The target is a DUF2299 family protein from Candidatus Lokiarchaeota archaeon, whose sequence here may be one domain of the whole: MKNLTEAAILERENLSKIILNDFISDNNDSIKSKYLLVIKSRTSDCLKLTIYPLNNNRIIKITLREEKISNENVNILINILKNLNVLHTSGLTSKGSNLFYECYLNYDLLEIEDQSLGIIGISINKLKDLIKNIKIEEITLNKRIDSKNEQLDSEY
The starting binder is a nanobody, numbered, like the target, sequentially from its first residue: DVQLVESGGGLVQPGGSLRLSCAASGDTRHINVMGWYRQAPGKQRELVATINIFGSIKYADSVKGRFTISRDNAKNTVYLQMNSLRPEDTAVYYCNAVYVLDTGEKLHYWGQGTLVTVSS

In silico complex, binder last:
């Protein structure tokens, strides 16, 4: 019987010595991927890492912020988001009547043959009409500092 | 309506560089693609480079590695950095914006063009 969970207790001071590949390797899974999307989420009690295997590195993050969103507009928003094939979401969060929402799209899973993005483009336009503060950004691979001239850890 | 204003064209020697700018104004909210086309005398207008709202970029094969498109979303402006210019790059360069209607229909907006001449 396979475990549903695995756990380890690590001393924080030794965190830099942990070989992550040994920790997250899957004994029985045959799924291999070239890239990993790592999403850090913080609650009051814990830091949560969600790790998605990716065959490509094209991830789109959409950030929504809105003041005083109505329940009707929340329902419209949910329907628009269904068309985006969202990989990961922060969930809808409110503080007072303000909306906070973030989602991540896997570009390769979008139906994209056209630079105007087809129905995804229409859905983005509908988001722009509904939500005043929208940010769309591509998550890029980490840039490296030139390691031959400077060690990567020399950010001191 | 969308208005596009190009700048940055001029005369340059082979191997030189130019940077084109295109500022969009008016009803820009549903512009999903911006980019550059060019037209040499007696030839059809051809794609040079496009960038969409997700930052996905396409280049014509003839300019890959020499030209770079970029965008400043805060200014609704796209740029074309043209390096290692050749005489065959001589053309009028047009900014293009693709506005997408709720029906999925596409409206193309064009600037007036900016001339780039590459000659000795």
């Amino acid at each position: 019987m396979k475990n549903l969970t695995e756990a380890a207790i690590l001393e924080r001071e030794n965190l830099s010595k942990i070989i992550l590949n040994d920790f997250i390797s899957d004994n029985n899974d045959s799924i291999k991927s070239k890239y990993l999307l790592v999403i850090k989420s913080r609650t009051s009690d814990c830091l949560k890492l969600t790790i998605y295997p990716l065959n490509n590195n094209r991830i789109i993050k959409i950030t929504l912020r809105e003041e005083k969103i109505s329940n009707e507009n929340v329902n419209i928003l949910i329907n628009i988001l269904k068309n985006l094939n969202v990989l990961h979401t922060s969930g809808l969060t409110s503080k007072g009547s303000n909306l906070f929402y973030e989602c991540y799209l896997n570009y390769d899973l979008l139906e994209i043959e056209d630079q105007s993005l087809g129905i995804i483009g229409i859905s983005i336009n509908k988001l722009k009409d509904l939500i005043k503060n929208i940010k769309i950004e591509e998550i890029t691979l980490n840039k490296r500092i030139d390691s031959k001239n400077e060690q990567l850890d020399s950010e001191y | 309506d969308v208005q596009l204003v190009e700048s940055g064209g001029g005369l340059v020697q082979p191997g030189g560089s130019l940077r084109l700018s295109c500022a969009a104004s008016g009803d820009t909210r549903h512009i999903n693609v911006m980019g550059w086309y060019r037209q040499a005398p007696g030839k059809q207008r051809e794609l040079v480079a496009t960038i969409n709202i997700f930052g996905s970029i396409k280049y014509a094969d003839s300019v890959k590695g020499r030209f770079t498109i970029s965008r400043d979303n805060a200014k609704n402006t796209v740029y074309l950095q043209m390096n290692s210019l050749r005489p065959e790059d001589t053309a009028v360069y047009y900014c293009n914006a693709v506005y997408v209607l709720d029906t999925g229909e596409k409206l193309h907006y064009w600037g007036q063009g900016t001339l780039v001449t590459v000659s000795s």
Every structure below is modelled, and every verdict on binding is inferred from a computed interface, not from a measurement.

Flag on H30->Q with I57->Y: possible large affinity loss against the starting design, which stays the reference. H30, in CDR1, packs against the target's N125 and D129 and hydrogen-bonds to D129. I57, in CDR2, only grazes the target's Q115. With both replacements the model finds no reliable placement for the binder, so no new contacts can be read. Histidine can carry a positive charge that suits acidic D129, and glutamine cannot, which may be part of the cost. The share of I57->Y is unknown.

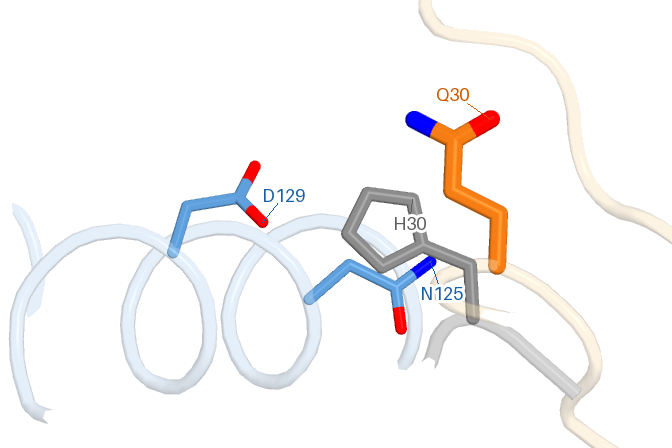
Close-up of H30->Q near target residues N125 and D129, with the old side chain in gray, the new one in orange and the target's residues in blue. In every panel, a dashed line is a polar contact in that particular model; a bond that most other predictions lack is treated as absent in the text.

The I53->S variant's affinity for the target is estimated to be far lower than that of the best design so far, which is still the starting one. I53 sits in CDR2 and rests on the target's L117 and I124, two nonpolar side chains. Serine is small and polar, and with it the modelled complex loses any dependable pose. This is a single replacement, so the predicted drop belongs to it alone. The likely reason is the loss of nonpolar contact.

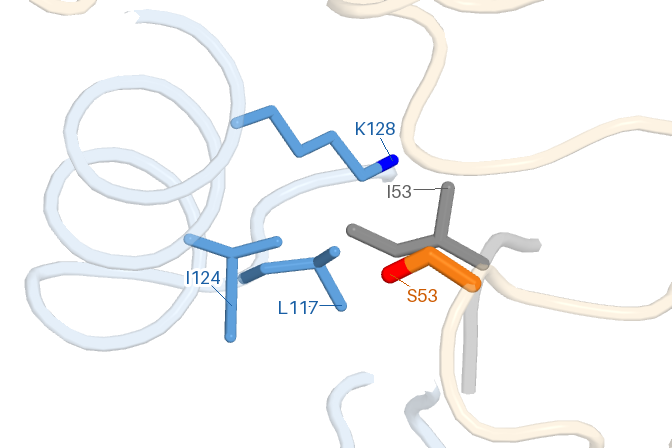
Close-up of I53->S, with target residues L117, I124 and K128.

Checked H30->D with N32->Q in silico; the pair looks like a binder downgrade, and the starting design is kept. D30 gives up the packing on N125 and D129 and the bond to D129, keeping only a hydrogen bond to N125. An acidic residue facing acidic D129 is probably unfavorable. N32, also in CDR1, hydrogen-bonds to the backbone of the target's S116 and G121; Q32 reaches the backbone of L117 and G118 instead and packs on L117. The whole pose shifts, and the binder's I53 and F54 lose their contacts with I124 and I120 respectively. The two replacements cannot be judged apart.

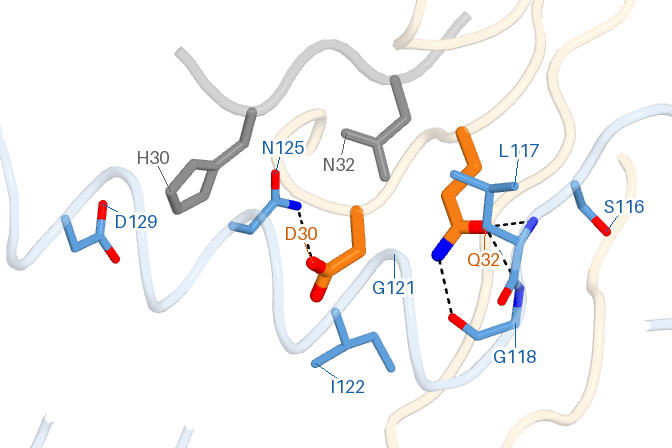
Close-up of N32->Q and H30->D, with target residues S116, L117, G118, G121, I122, N125 and D129.

The R29->T, F54->S variant, modelled in complex with the target, is seemingly a much weaker binder than the best design so far, which does not change. F54, in CDR2, packs on six target residues: I60, Y107, L117, I120, I124 and I136. R29, in CDR1, makes only marginal contact with N125, K128 and D129. The variant has no trustworthy pose. Serine cannot replace the broad nonpolar surface of phenylalanine, a plausible main cause, though R29->T may contribute.

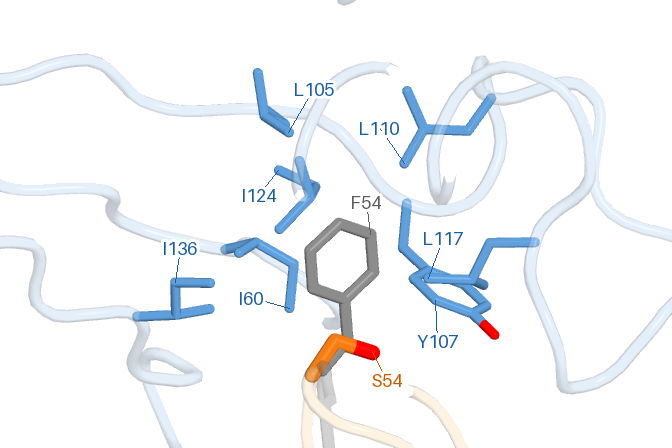
Close-up of F54->S, laid onto the earlier design's pose, with target residues I60, L105, Y107, L110, L117, I124 and I136.

Flag on V100->A: possible affinity loss, so the starting design remains the reference. V100 lies in CDR3, where its backbone hydrogen-bonds to the target's N125. A100 keeps that bond. The losses appear elsewhere: N32 no longer bonds to the backbone of S116 and G121, and N52 drops its bond to the backbone of Q115. The contacts show what is lost, but not why a smaller side chain at position 100 should cause it.

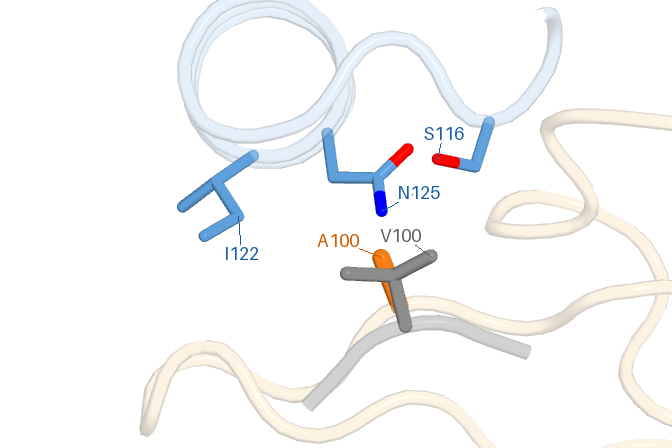
Close-up of V100->A, with target residues S116, I122 and N125.

The affinity of the variant with R29->Y, F54->L and V100->L is estimated to be lower than that of the best design so far, and none of the three is carried forward. Y29 gains hydrogen bonds to K128 and packs on it. L100 newly packs on the target's G121 and I122 while its backbone still bonds to N125. L54 keeps most of the nonpolar contacts but loses I120. Against these gains, N32 loses its bonds to the backbone of S116 and G121, and N52 loses one to Q115. Added contact at two positions evidently does not make up for the rest, and no single replacement can be blamed.

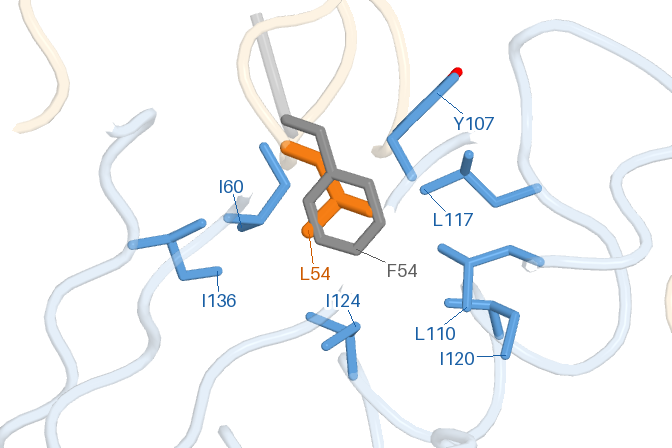
Close-up of F54->L, with target residues I60, Y107, L110, L117, I120, I124 and I136.

Checked S56->I in silico; it looks like a binder upgrade, and it becomes the best design so far. S56, in CDR2, hydrogen-bonds to the target's R58, packs on Y107, and bonds through its backbone to Q115. I56 keeps the backbone bond and exchanges the bond to R58 for packing on R58 and Y107. Nearby, N32 now packs on S116 and F54 on L105, while K106 stops packing on S116. Extra nonpolar contact, particularly with the ring of Y107, is a reasonable explanation.

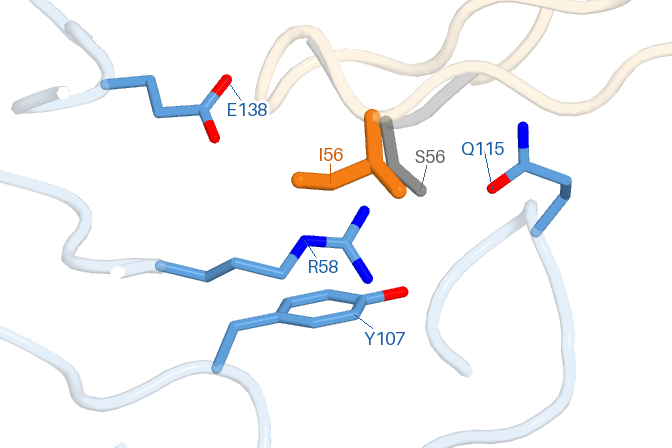
Close-up of S56->I, with target residues R58, Y107, Q115 and E138.

The N32->G, V100->L variant, modelled in complex with the target, is seemingly a much weaker binder than the I56 design, which stays in place. In that design N32 hydrogen-bonds to N125 and to the backbone of S116 and G121, and packs on S116. G32 has no side chain to do any of this and merely brushes L117. L100 packs on G121 but no longer offers its backbone bond to N125. The loss of the asparagine's polar contacts probably matters, though V100->L is not separated from it.

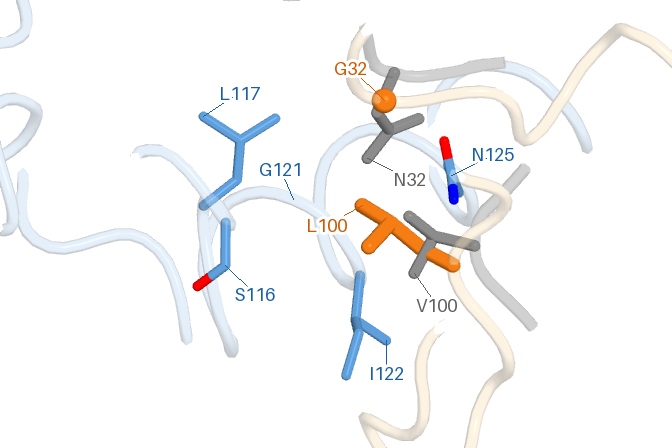
Close-up of V100->L and N32->G, with target residues S116, L117, G121, I122 and N125.

Flag on V100->I: possible affinity loss relative to the best design so far, which is retained. I100 packs on the target's S116, a contact V100 does not make, but its backbone bond to N125 disappears, and N32 no longer packs on S116. Here a little more side-chain contact comes at the price of a hydrogen bond, which may explain the prediction.

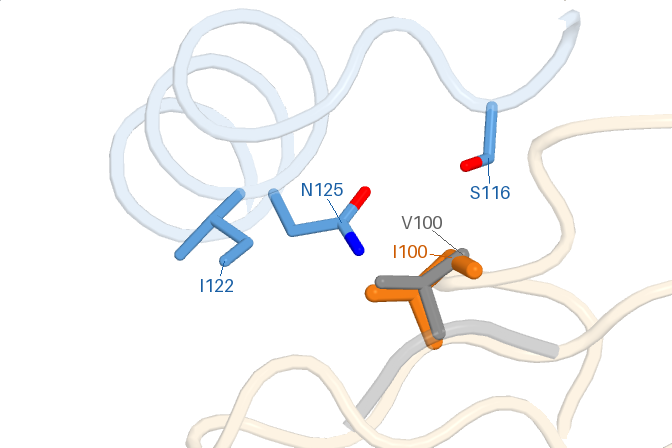
Close-up of V100->I, with target residues S116, I122 and N125.

The V100->Y variant's affinity for the target is estimated to be far lower than that of the best design so far, so V100 stays. The backbone bond to N125 cannot be traced in the variant, because the model yields no convincing pose. Tyrosine is much larger than valine, and its bulk may simply be too much at this point of CDR3.

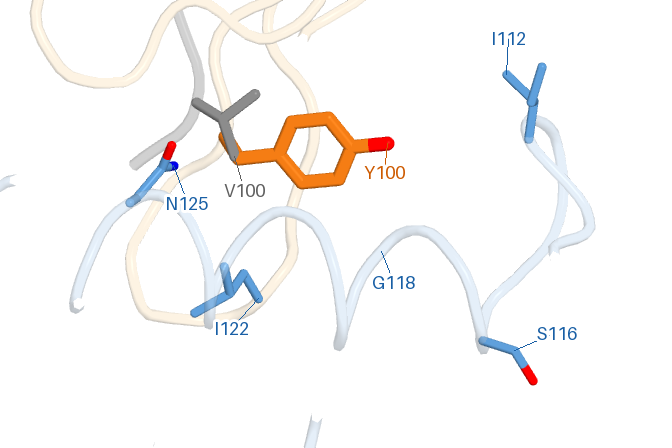
Close-up of V100->Y, with target residues I112, S116, G118, I122 and N125.

Checked H30->Y with L107->I in silico; the pair looks like a severe binder downgrade, and neither replacement is kept. Y30 retains everything listed for H30: packing on N125 and D129, and the hydrogen bond to D129. L107, in CDR3, has no steady contact with the target, and neither does I107. What changes is N32, which loses its contacts with S116 and its bond to the backbone of G121. N52 gains a bond to the target's Y107, and K106 packs on S116. The contacts at the two replaced positions do not explain so large a predicted drop.

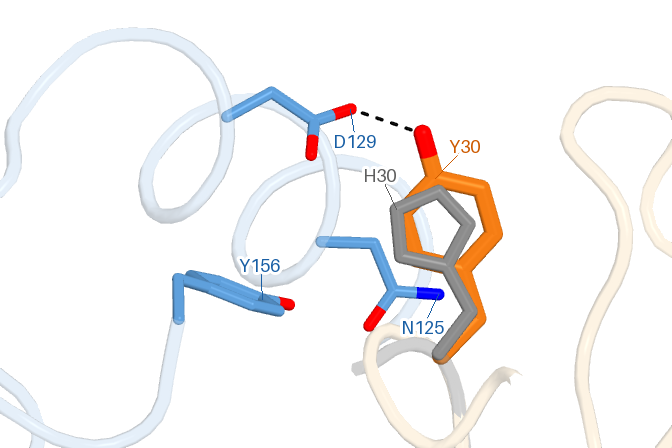
Close-up of H30->Y, with target residues N125, D129 and Y156.

The I53->F, G55->Y variant, modelled in complex with the target, is seemingly a weaker binder than the best design so far, which continues unchanged. F53 keeps L117 and I124 and adds G121. G55, in CDR2, hardly meets the target's E138, whereas Y55 packs on E137 and E138 and hydrogen-bonds to the backbone of I136. Yet N32 loses its bonds to the backbone of S116 and G121, and the binder's D102 comes close to the target's D129. That approach of like charges may be part of the cost. The pair leaves open which replacement is responsible.

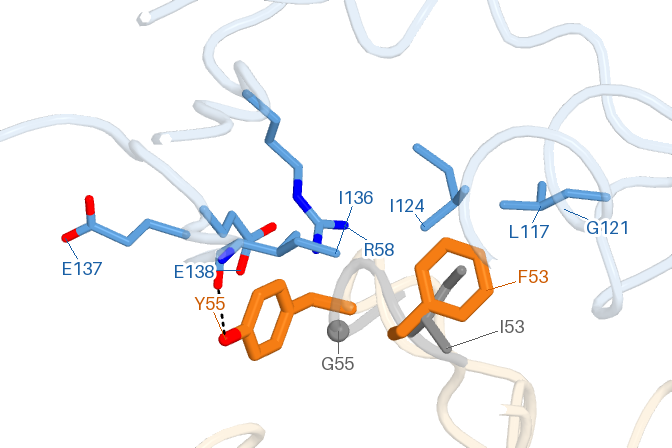
Close-up of I53->F and G55->Y, with target residues R58, L117, G121, I124, I136, E137 and E138.

Flag on G104->Y: possible large affinity loss, and the best design so far stands. G104, in CDR3, scarcely touches the target's I122. Y104 packs on G118, I119 and I122, and V100 now packs on S116 and I122. In exchange, the backbone bond from V100 to N125 goes, N32 loses its bond to the backbone of S116, and I56 no longer packs on R58. A large ring in place of a bare glycine probably disturbs the neighboring contacts more than it adds.

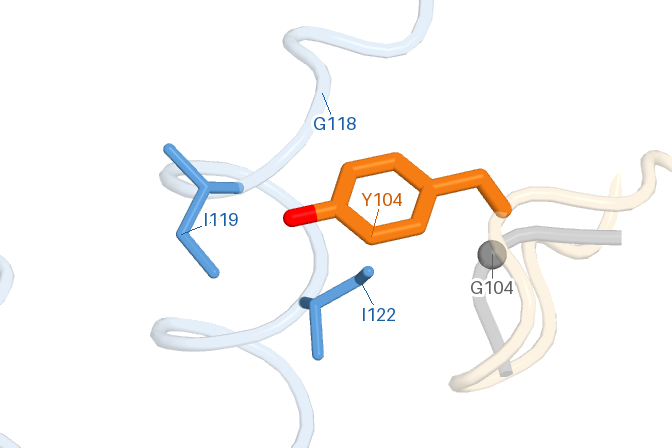
Close-up of G104->Y, with target residues G118, I119 and I122.

The V33->N, I56->L variant's affinity for the target is estimated to be far lower than that of the best design so far, which keeps both original residues. V33, in CDR1, packs on the target's Q115 and S116; I56 packs on R58 and Y107 and bonds through its backbone to Q115. With both replaced, no believable pose emerges. Asparagine is more polar than valine and may suit that packing less well, but the effect of I56->L is not isolated.

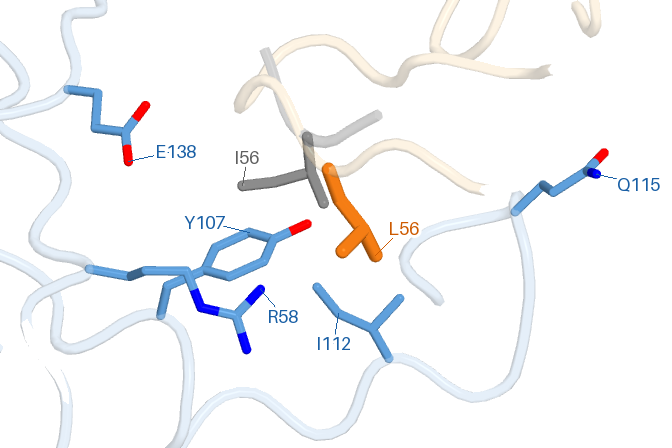
Close-up of I56->L, with target residues R58, Y107, I112, Q115 and E138.

Checked G55->F with Y99->R in silico; the pair looks like a binder upgrade, and both replacements are carried forward in a new best design. F55 packs on the target's I60, I136, E137, E138 and Y156, where G55 only skims E138. In CDR3, Y99 has no steady contact, and R99 comes just within reach of N125. R29 also gains hydrogen bonds to the backbone of I131 and K132. Some contacts go: N32 to the backbone of S116, I56 to R58, and the K106 hydrogen bond to S116. The nonpolar, aromatic surface of F55 is the likeliest contributor, although Y99->R is not tested apart from it.

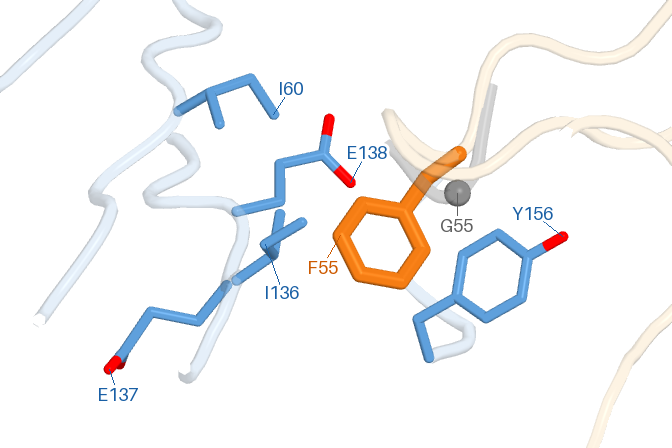
Close-up of G55->F, with target residues I60, I136, E137, E138 and Y156.

The variant with N32->H, F54->V and K106->R, modelled in complex with the target, is seemingly a much weaker binder than the best design so far, and all three are dropped. H32 keeps the bonds of N32 and adds others, and R106 preserves the salt bridge that K106, in CDR3, forms with the target's D114. V54, however, retains only I60 and L117 from the wide packing of F54, adding a backbone bond to Y107. R29 also loses its bonds to the backbone of I131 and K132. The smaller side chain at position 54 is the most visible loss, but the trio does not isolate it.

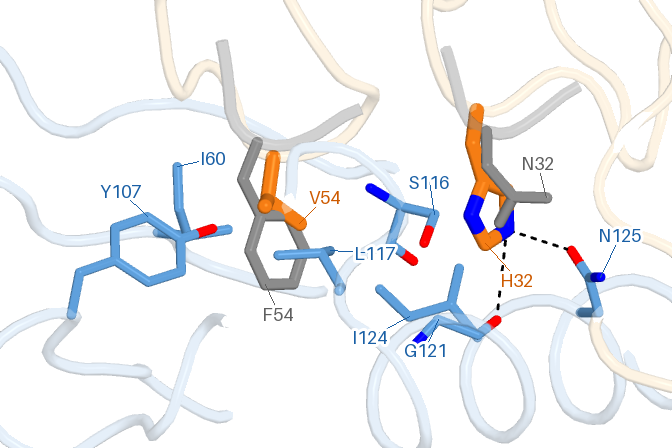
Close-up of F54->V and N32->H, with target residues I60, Y107, S116, L117, G121, I124 and N125.

Flag on I56->S, V100->I and T103->S together: possible affinity gain over the best design so far, which this design replaces. S56 keeps its packing on Y107 and its backbone bond to Q115, and adds side-chain hydrogen bonds to both residues. I100 packs on S116, G118, G121 and I122, and its backbone still bonds to N125. That bond is absent when V100->I is made alone in the earlier background, which may be why the same replacement fares differently. Position 103, in CDR3, has no steady contact before or after. The credit belongs to the trio, not to any one member.

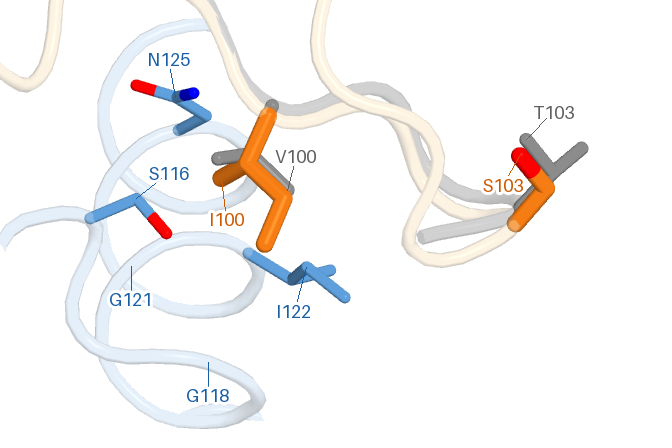
Close-up of V100->I and T103->S, with target residues S116, G118, G121, I122 and N125.

This last design is the overall best, and it is predicted to bind far better than the starting one. It differs from the start by G55->F, Y99->R, V100->I and T103->S, with position 56 back to serine. Its sequence is: DVQLVESGGGLVQPGGSLRLSCAASGDTRHINVMGWYRQAPGKQRELVATINIFFSIKYADSVKGRFTISRDNAKNTVYLQMNSLRPEDTAVYYCNAVRILDSGEKLHYWGQGTLVTVSS

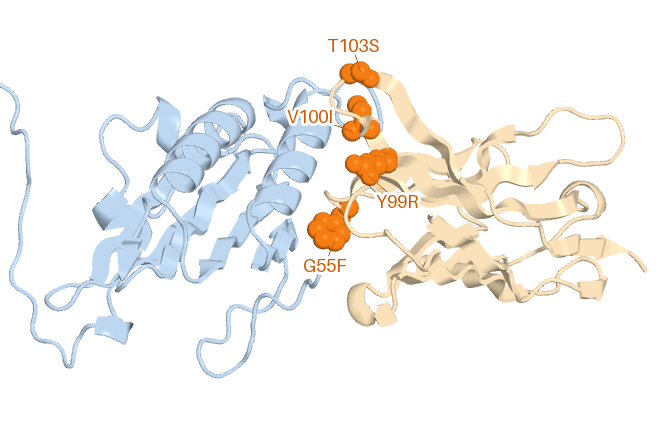
The whole final complex, with the target in pale blue, the binder in pale orange, and the side chains that differ from the start as orange spheres.

What this target wants, as far as the predictions show, is a nonpolar CDR2 framed by well-placed polar contacts. The center is F54, set among I60, Y107, L110, L117, I120, I124 and I136. Serine, leucine and valine there all appear in weaker designs, though always with other replacements. Beside it, I53 should stay nonpolar: serine alone is predicted to be very costly. Position 55 appears to welcome phenylalanine, while tyrosine is seen only in a weaker pair. Position 56 accepts either isoleucine or serine, depending on the background.

In CDR1, the predictions favor keeping H30 near N125 and D129, and N32 near N125 and the backbone of G121. Every substitute tried at either position comes in a weaker combination, even when it keeps its local contacts. R29 is worth keeping for its bonds to the backbone of K128, I131 and K132.

In CDR3, position 100 calls for a mid-sized nonpolar side chain that leaves the backbone bond to N125 intact. Alanine and tyrosine each look worse alone, and isoleucine helps only in company. G104 should stay small, and K106 supplies a positive charge for D114. The things to avoid are polar replacements in the nonpolar center, acidic groups near D129, and bulk that adds contacts of its own while breaking those of its neighbors.